# Side-chain swaps in an antibody Fv against Glutaredoxin 2

Target, Glutaredoxin 2: MTRITLISRGGCHLCEVAEQTLDRIAPGDWTRVDVDSSVELQRDYDDRVPVILLDGREHGYWRVEEARLLRDLARQPGEPHL

Starting Fv: VH: QVQLVQSGAEVKKPGSSVKVSCKASGGTFSTAPMHWVRQAPGQGLEYLGYIFSLVDEKNYNEKFKGRVTITADKSTSTAYMELSSLRSEDTAVYYCARDKGPQDAYALAYWGQGTMVTVSS VL: DVVMTQSPLSLPVTLGQPASISCRSSQSVVDSDGNSYLYWFQQRPGQSPRRLIYKASNRDSGVPDRFSGSGSGTDFTLKISRVEAEDVGVYYCMQGLYFPFTFGQGTKLEIK

In the starting model, the heavy chain met a helix carrying target E40, L41, D44 and Y45, along with nearby strands and the loop residue G56. The light chain reached target R57, helical R68 and D72, and the C-terminal tail. Numbering runs sequentially along each chain and follows no antibody scheme.

All structures and binding effects described here were computed, and none was measured in a laboratory. Each mutant was built on the best design so far, called the template, and compared with it.

## The heavy-chain loops along the target helix

The first mutant was heavy-chain P102N+Q103Y, in CDR-H3, where the proline had rested on target Y45 and the glutamine had grazed target R48 and E58. Predicted binding was reduced. The complex could not be modelled reliably, so the new contacts were unknown and neither swap could be singled out.

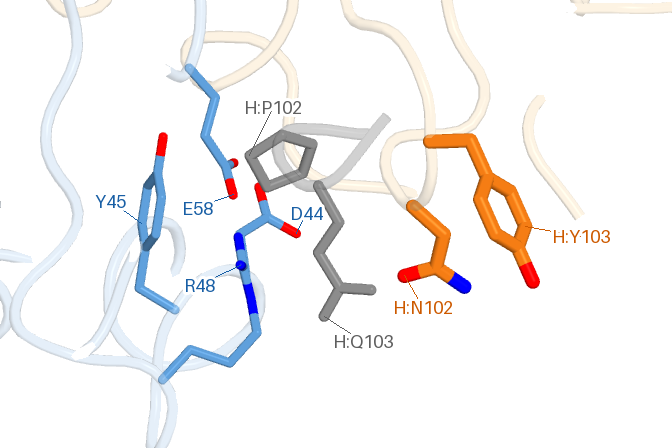
Heavy-chain P102N+Q103Y is overlaid on the template pose near target D44, Y45, R48 and E58, with old side chains gray, new ones orange and target residues blue. Only one of the repeated predictions is pictured each time, with dashes for its possible hydrogen bonds; the description keeps to bonds found in a majority of the models.

Heavy-chain F29K+S30N changed two CDR-H1 residues that hydrogen-bonded to target E40, both through the backbone and S30 also through its hydroxyl. This mutant was inferior by the score. Its placement was uncertain, though a disturbed loop may have held the glutamate less well.

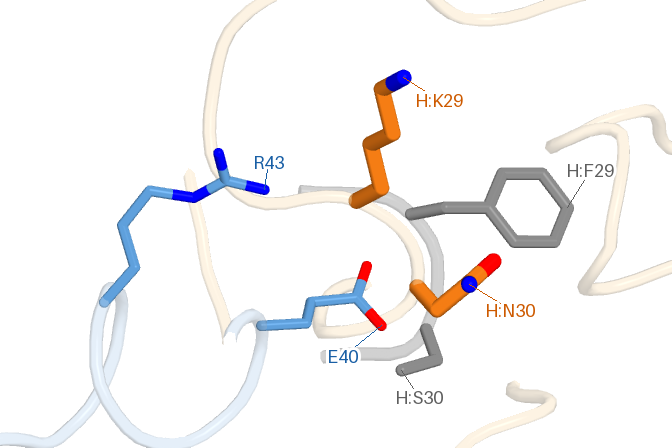
Heavy-chain F29K+S30N is overlaid on the template pose beside target E40 and R43.

In heavy-chain T31L+Q103G, the threonine had lain against target L41 and Y45 and hydrogen-bonded to D44, while the glutamine had only brushed the target. The pair was expected to reduce affinity. No dependable pose emerged. Leucine lacks the hydroxyl for that bond and glycine can loosen a loop, so either could have contributed.

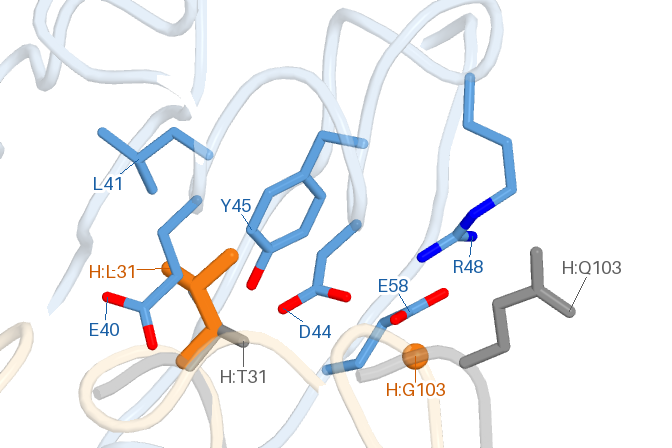
Heavy-chain T31L+Q103G is overlaid on the template pose among target L41, D44, Y45, R48 and E58.

Heavy-chain S30T+L54P altered the serine bonded to target E40 and a CDR-H2 leucine nestled against target I7, V33 and Y45. The predicted effect was negative, and the binding mode was unresolved. Proline plausibly covered less of that hydrophobic patch or bent the loop, although S30T was not tested separately.

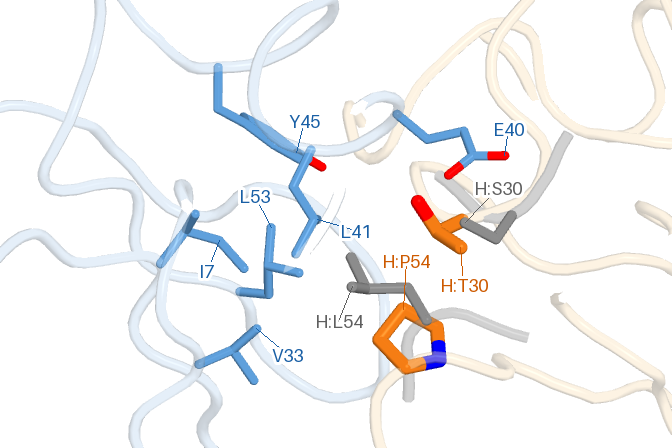
Heavy-chain S30T+L54P is shown with target I7, V33, E40 and Y45.

## The target's tail and the region around G56

Light-chain Y98P replaced a CDR-L3 tyrosine that lay along target E79, P80 and H81 and hydrogen-bonded to the H81 backbone. The mutant was expected to be a weaker binder. It could not be placed with confidence; losing the ring's contacts or constraining the backbone might explain the result.

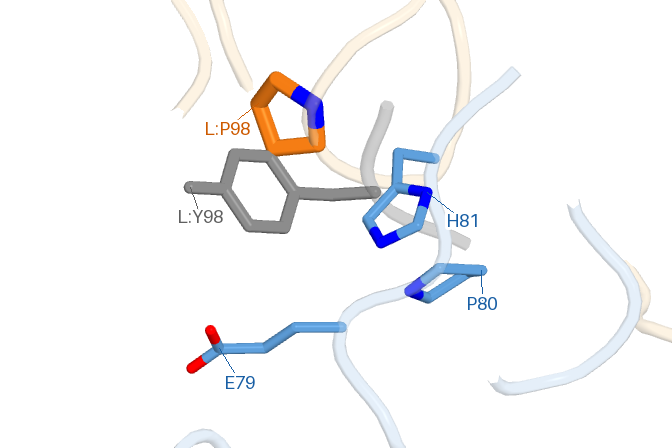
Light-chain Y98P is shown with target E79, P80 and H81.

Heavy-chain P102N + light-chain D33G removed the proline on target Y45 and an aspartate that skimmed target R68. It proved inferior by the score and gave no trustworthy structure. Both mutants containing P102N had fared poorly, which cast suspicion on the asparagine without isolating it.

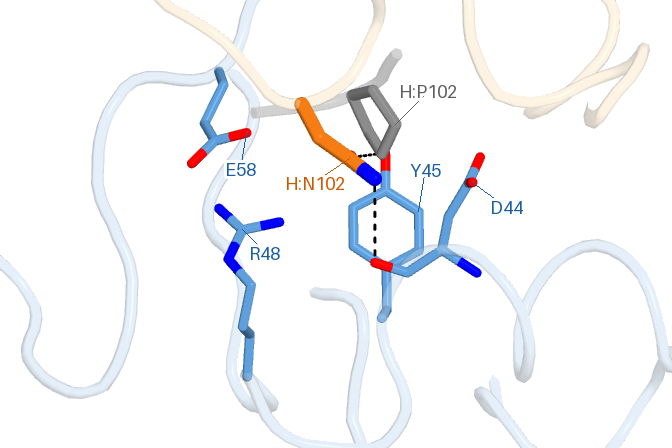
Heavy-chain P102N is shown with target D44, Y45, R48 and E58.

Light-chain D33G+G96L combined the same aspartate swap with the replacement of a glycine whose backbone hydrogen-bonded to target R57. Predicted binding was reduced, and the new contacts could not be established. A leucine may have crowded this spot or shifted the backbone away from the arginine.

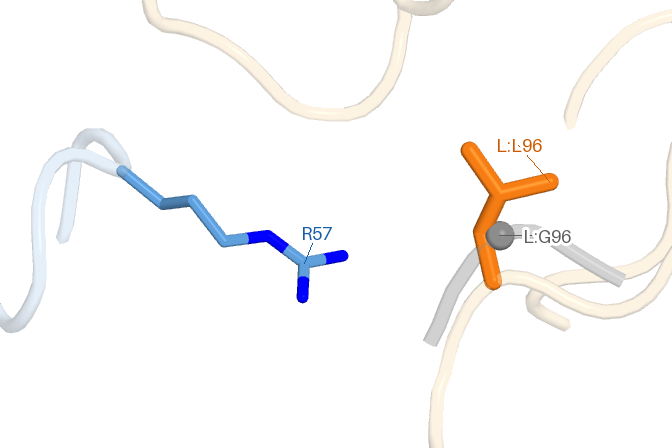
Light-chain G96L is shown beside target R57.

Heavy-chain F52L exchanged the CDR-H2 ring that sat on target G56. This single swap had a negative predicted effect and left the pose in doubt. Glycine exposes the target's backbone, which a flat aromatic face probably covered better than a branched side chain could.

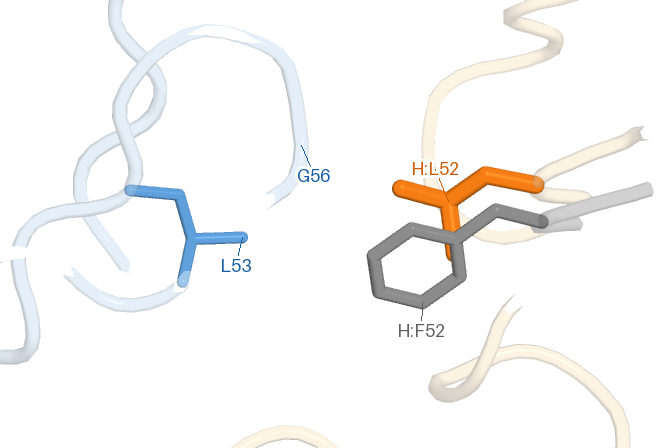
Heavy-chain F52L is shown with target L53 and G56.

Light-chain Y98T put a small polar residue in place of the tyrosine on the target's tail. It was expected to reduce affinity, so the starting design remained the template. No reliable complex was obtained, but the proline and threonine results together suggested that tyrosine's size and reach mattered.

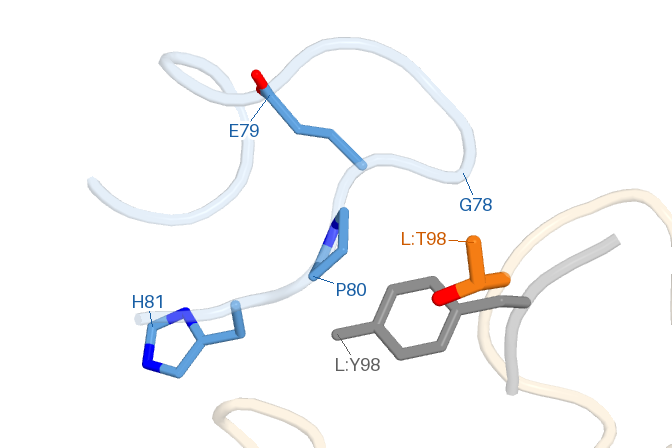
Light-chain Y98T is shown with target G78, E79, P80 and H81.

## The acidic helix face and the D55 to R57 stretch

Heavy-chain T28S+E57L changed a threonine that touched target E40 and D44, hydrogen-bonding to the latter, and a glutamate at the fringe of target D55 and G56. Predicted binding was greatly improved, and both swaps entered the template. S28 kept the E40 contact and the D44 bond, while L57 settled against target D55.

The pose also shifted. Heavy-chain L54 traded target Y45 for L41, and heavy-chain Y106 reached target R57. Heavy-chain V55 left target T5, light-chain Y98 left target P80, and light-chain D31 came near the like charge of target D72. Removing a negative charge beside target D55 was a plausible source of the gain, although neither swap was tried alone.

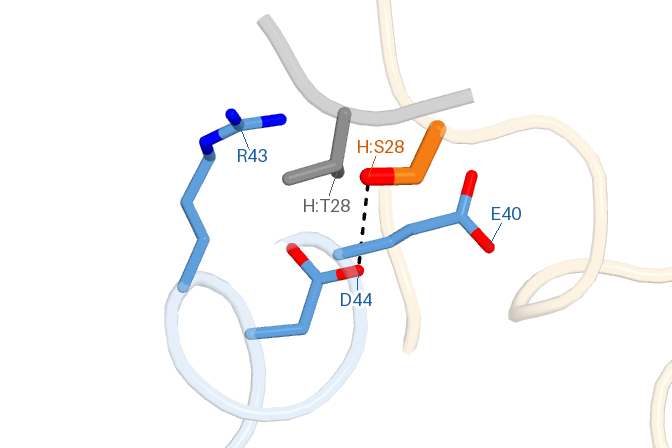
Heavy-chain T28S is shown with target E40, R43 and D44.

Light-chain Y37D replaced a CDR-L1 tyrosine that leaned on target R57. The swap was expected to enhance affinity and was carried forward. D37 formed a salt bridge with the arginine, suggesting that an opposite charge suited it better than a ring.

Elsewhere, light-chain D33 gained a salt bridge to target R68, heavy-chain P33 met target G56, and the heavy-chain Q103 backbone hydrogen-bonded to target E58. Light-chain D31 lost both its proximity to target D72 and a salt bridge with target R75.

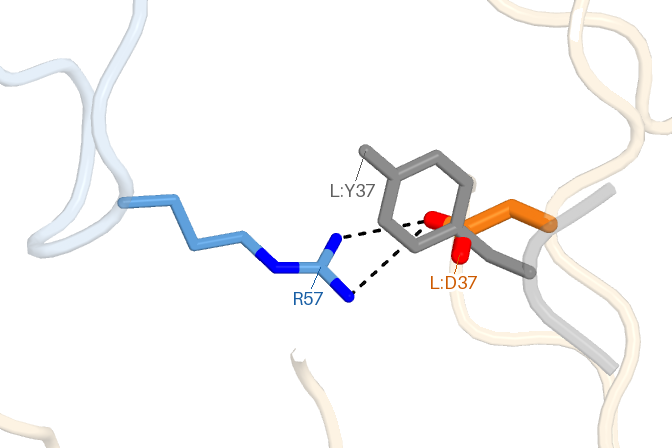
Light-chain Y37D is shown beside target R57.

Heavy-chain F29Y+P33L altered a phenylalanine whose backbone bonded to target E40 and the proline now on target G56. Predicted binding was essentially unchanged, and the template stayed as it was. Both contacts survived, perhaps because neither required the original side chain. Heavy-chain L57 picked up target M1, while heavy-chain Q103 lost its bond to target E58.

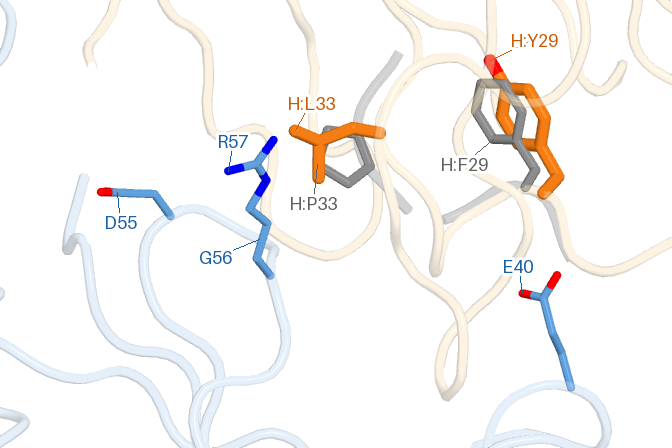
Heavy-chain F29Y+P33L is shown with target E40, D55, G56 and R57.

## CDR-H2 and CDR-L3

Heavy-chain L54V + light-chain L97Y changed two leucines, the first lying on target V33 and L41 and the second on target R75. This mutant was far inferior by the score. V54 made only glancing contact with V33, whereas Y97 stayed on R75 and added a hydrogen bond to it. Heavy-chain L57 again gained target M1, and the heavy-chain Q103 bond was again lost. Poorer filling of the hydrophobic patch seemed the likeliest cause and would also fit L54P, but both swaps had come with a partner.

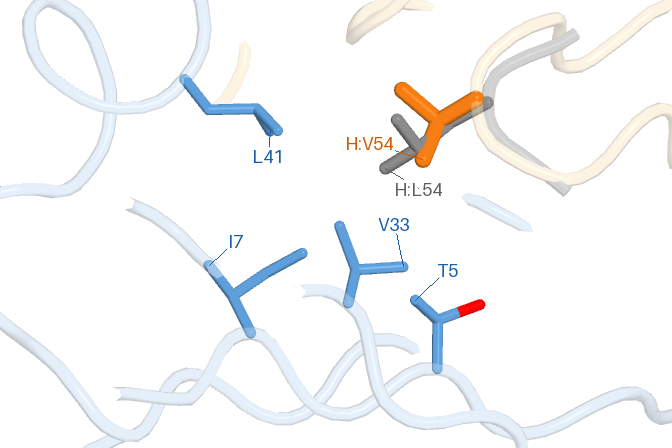
Heavy-chain L54V is shown with target T5, I7, V33 and L41.

Heavy-chain Y50L + light-chain Y98I removed one tyrosine that just reached target D55 and another that by now rested on target R75. The result was expected to be a much weaker binder. L50 had no stable target contact, I98 scarcely met R75, and the heavy-chain Q103 bond disappeared. This agreed with a need for a large ring at light-chain 98, though Y50L may have shared the cost.

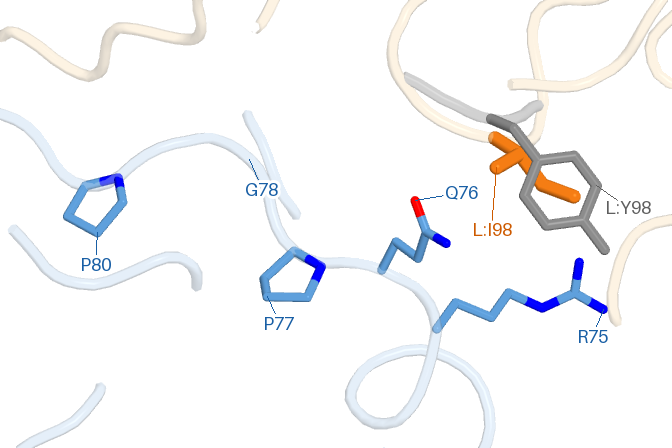
Light-chain Y98I is shown with target R75, Q76, P77, G78 and P80.

## CDR-H3 and the middle of the site

Heavy-chain Y106H replaced a tyrosine that lay against target R57 and hydrogen-bonded to the target E58 backbone. The predicted effect was about neutral, and the swap was not kept. H106 made no lasting target contact, and the heavy-chain Q103 bond was lost too. The contacts did not explain why this cost so little.

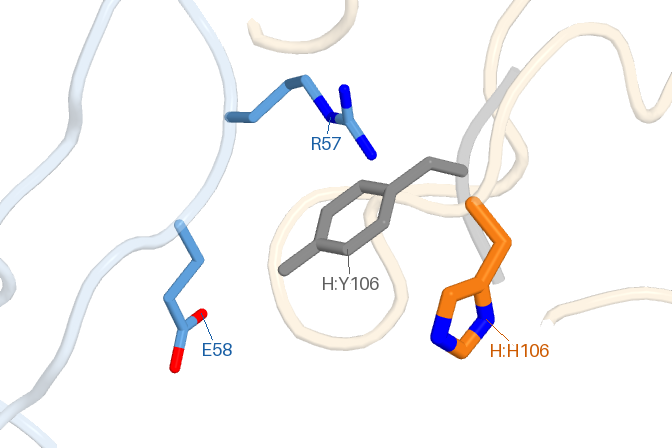
Heavy-chain Y106H is shown with target R57 and E58.

Heavy-chain P33N+P102H exchanged two prolines, one on target G56 and the other on target D44 and Y45. The mutant was superior by the score and became the template. N33 kept the G56 contact and added a hydrogen bond to the target D55 backbone, while H102 only brushed target D44 and R48. The new bond may have outweighed the lost packing, but the two effects were not separated.

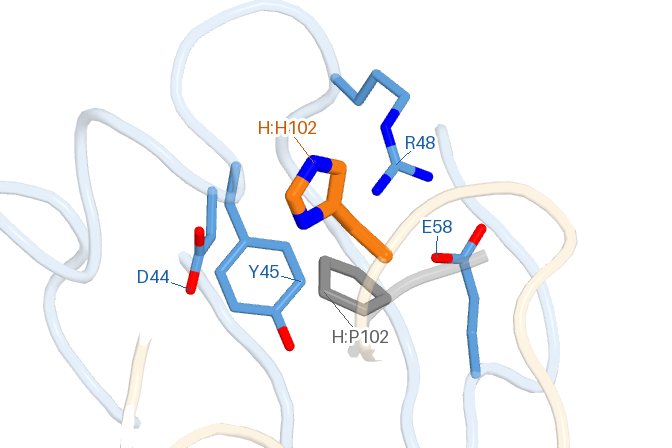
Heavy-chain P102H is shown with target D44, Y45, R48 and E58.

## The whole interface

The best design carried heavy-chain T28S+P33N+E57L+P102H and light-chain Y37D. It was far superior to the start by the score, and its interface was predicted with confidence.

Final Fv: VH: QVQLVQSGAEVKKPGSSVKVSCKASGGSFSTANMHWVRQAPGQGLEYLGYIFSLVDLKNYNEKFKGRVTITADKSTSTAYMELSSLRSEDTAVYYCARDKGHQDAYALAYWGQGTMVTVSS VL: DVVMTQSPLSLPVTLGQPASISCRSSQSVVDSDGNSDLYWFQQRPGQSPRRLIYKASNRDSGVPDRFSGSGSGTDFTLKISRVEAEDVGVYYCMQGLYFPFTFGQGTKLEIK

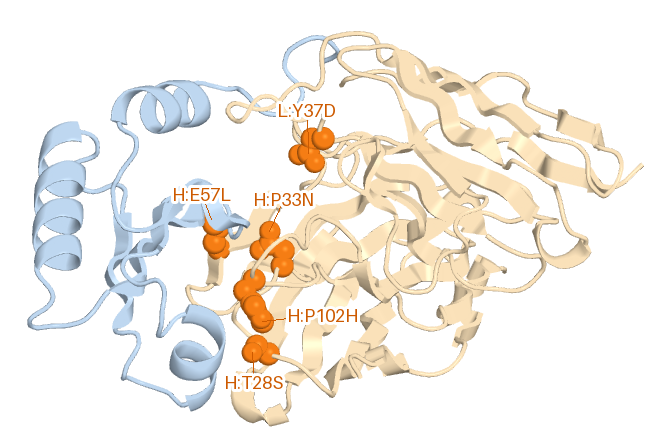
The final complex is shown with the target pale blue, the binder pale orange and the side chains that differ from the start as orange spheres.

On the heavy chain, the predictions favored small hydroxyl residues at 28, 30 and 31 for hydrogen bonds to target E40 and D44, an aromatic ring at 52 over target G56, and leucine at 54 against target V33 and L41. Beside target D55, they favored a hydrogen-bonding asparagine at 33 and leucine over glutamate at 57. Except at 52, these preferences came from paired swaps.

On the light chain, they favored aspartate at 37 facing target R57 and tyrosine at 98, which ended up on target R75. Less directly, they supported keeping aspartate at 33 near target R68 and glycine at 96 near target R57. By these predictions, the things to avoid were losing the rings at heavy-chain 52 and light-chain 98 and, more tentatively, shortening heavy-chain 54, adding bulk at light-chain 96 or placing an acid next to target D55.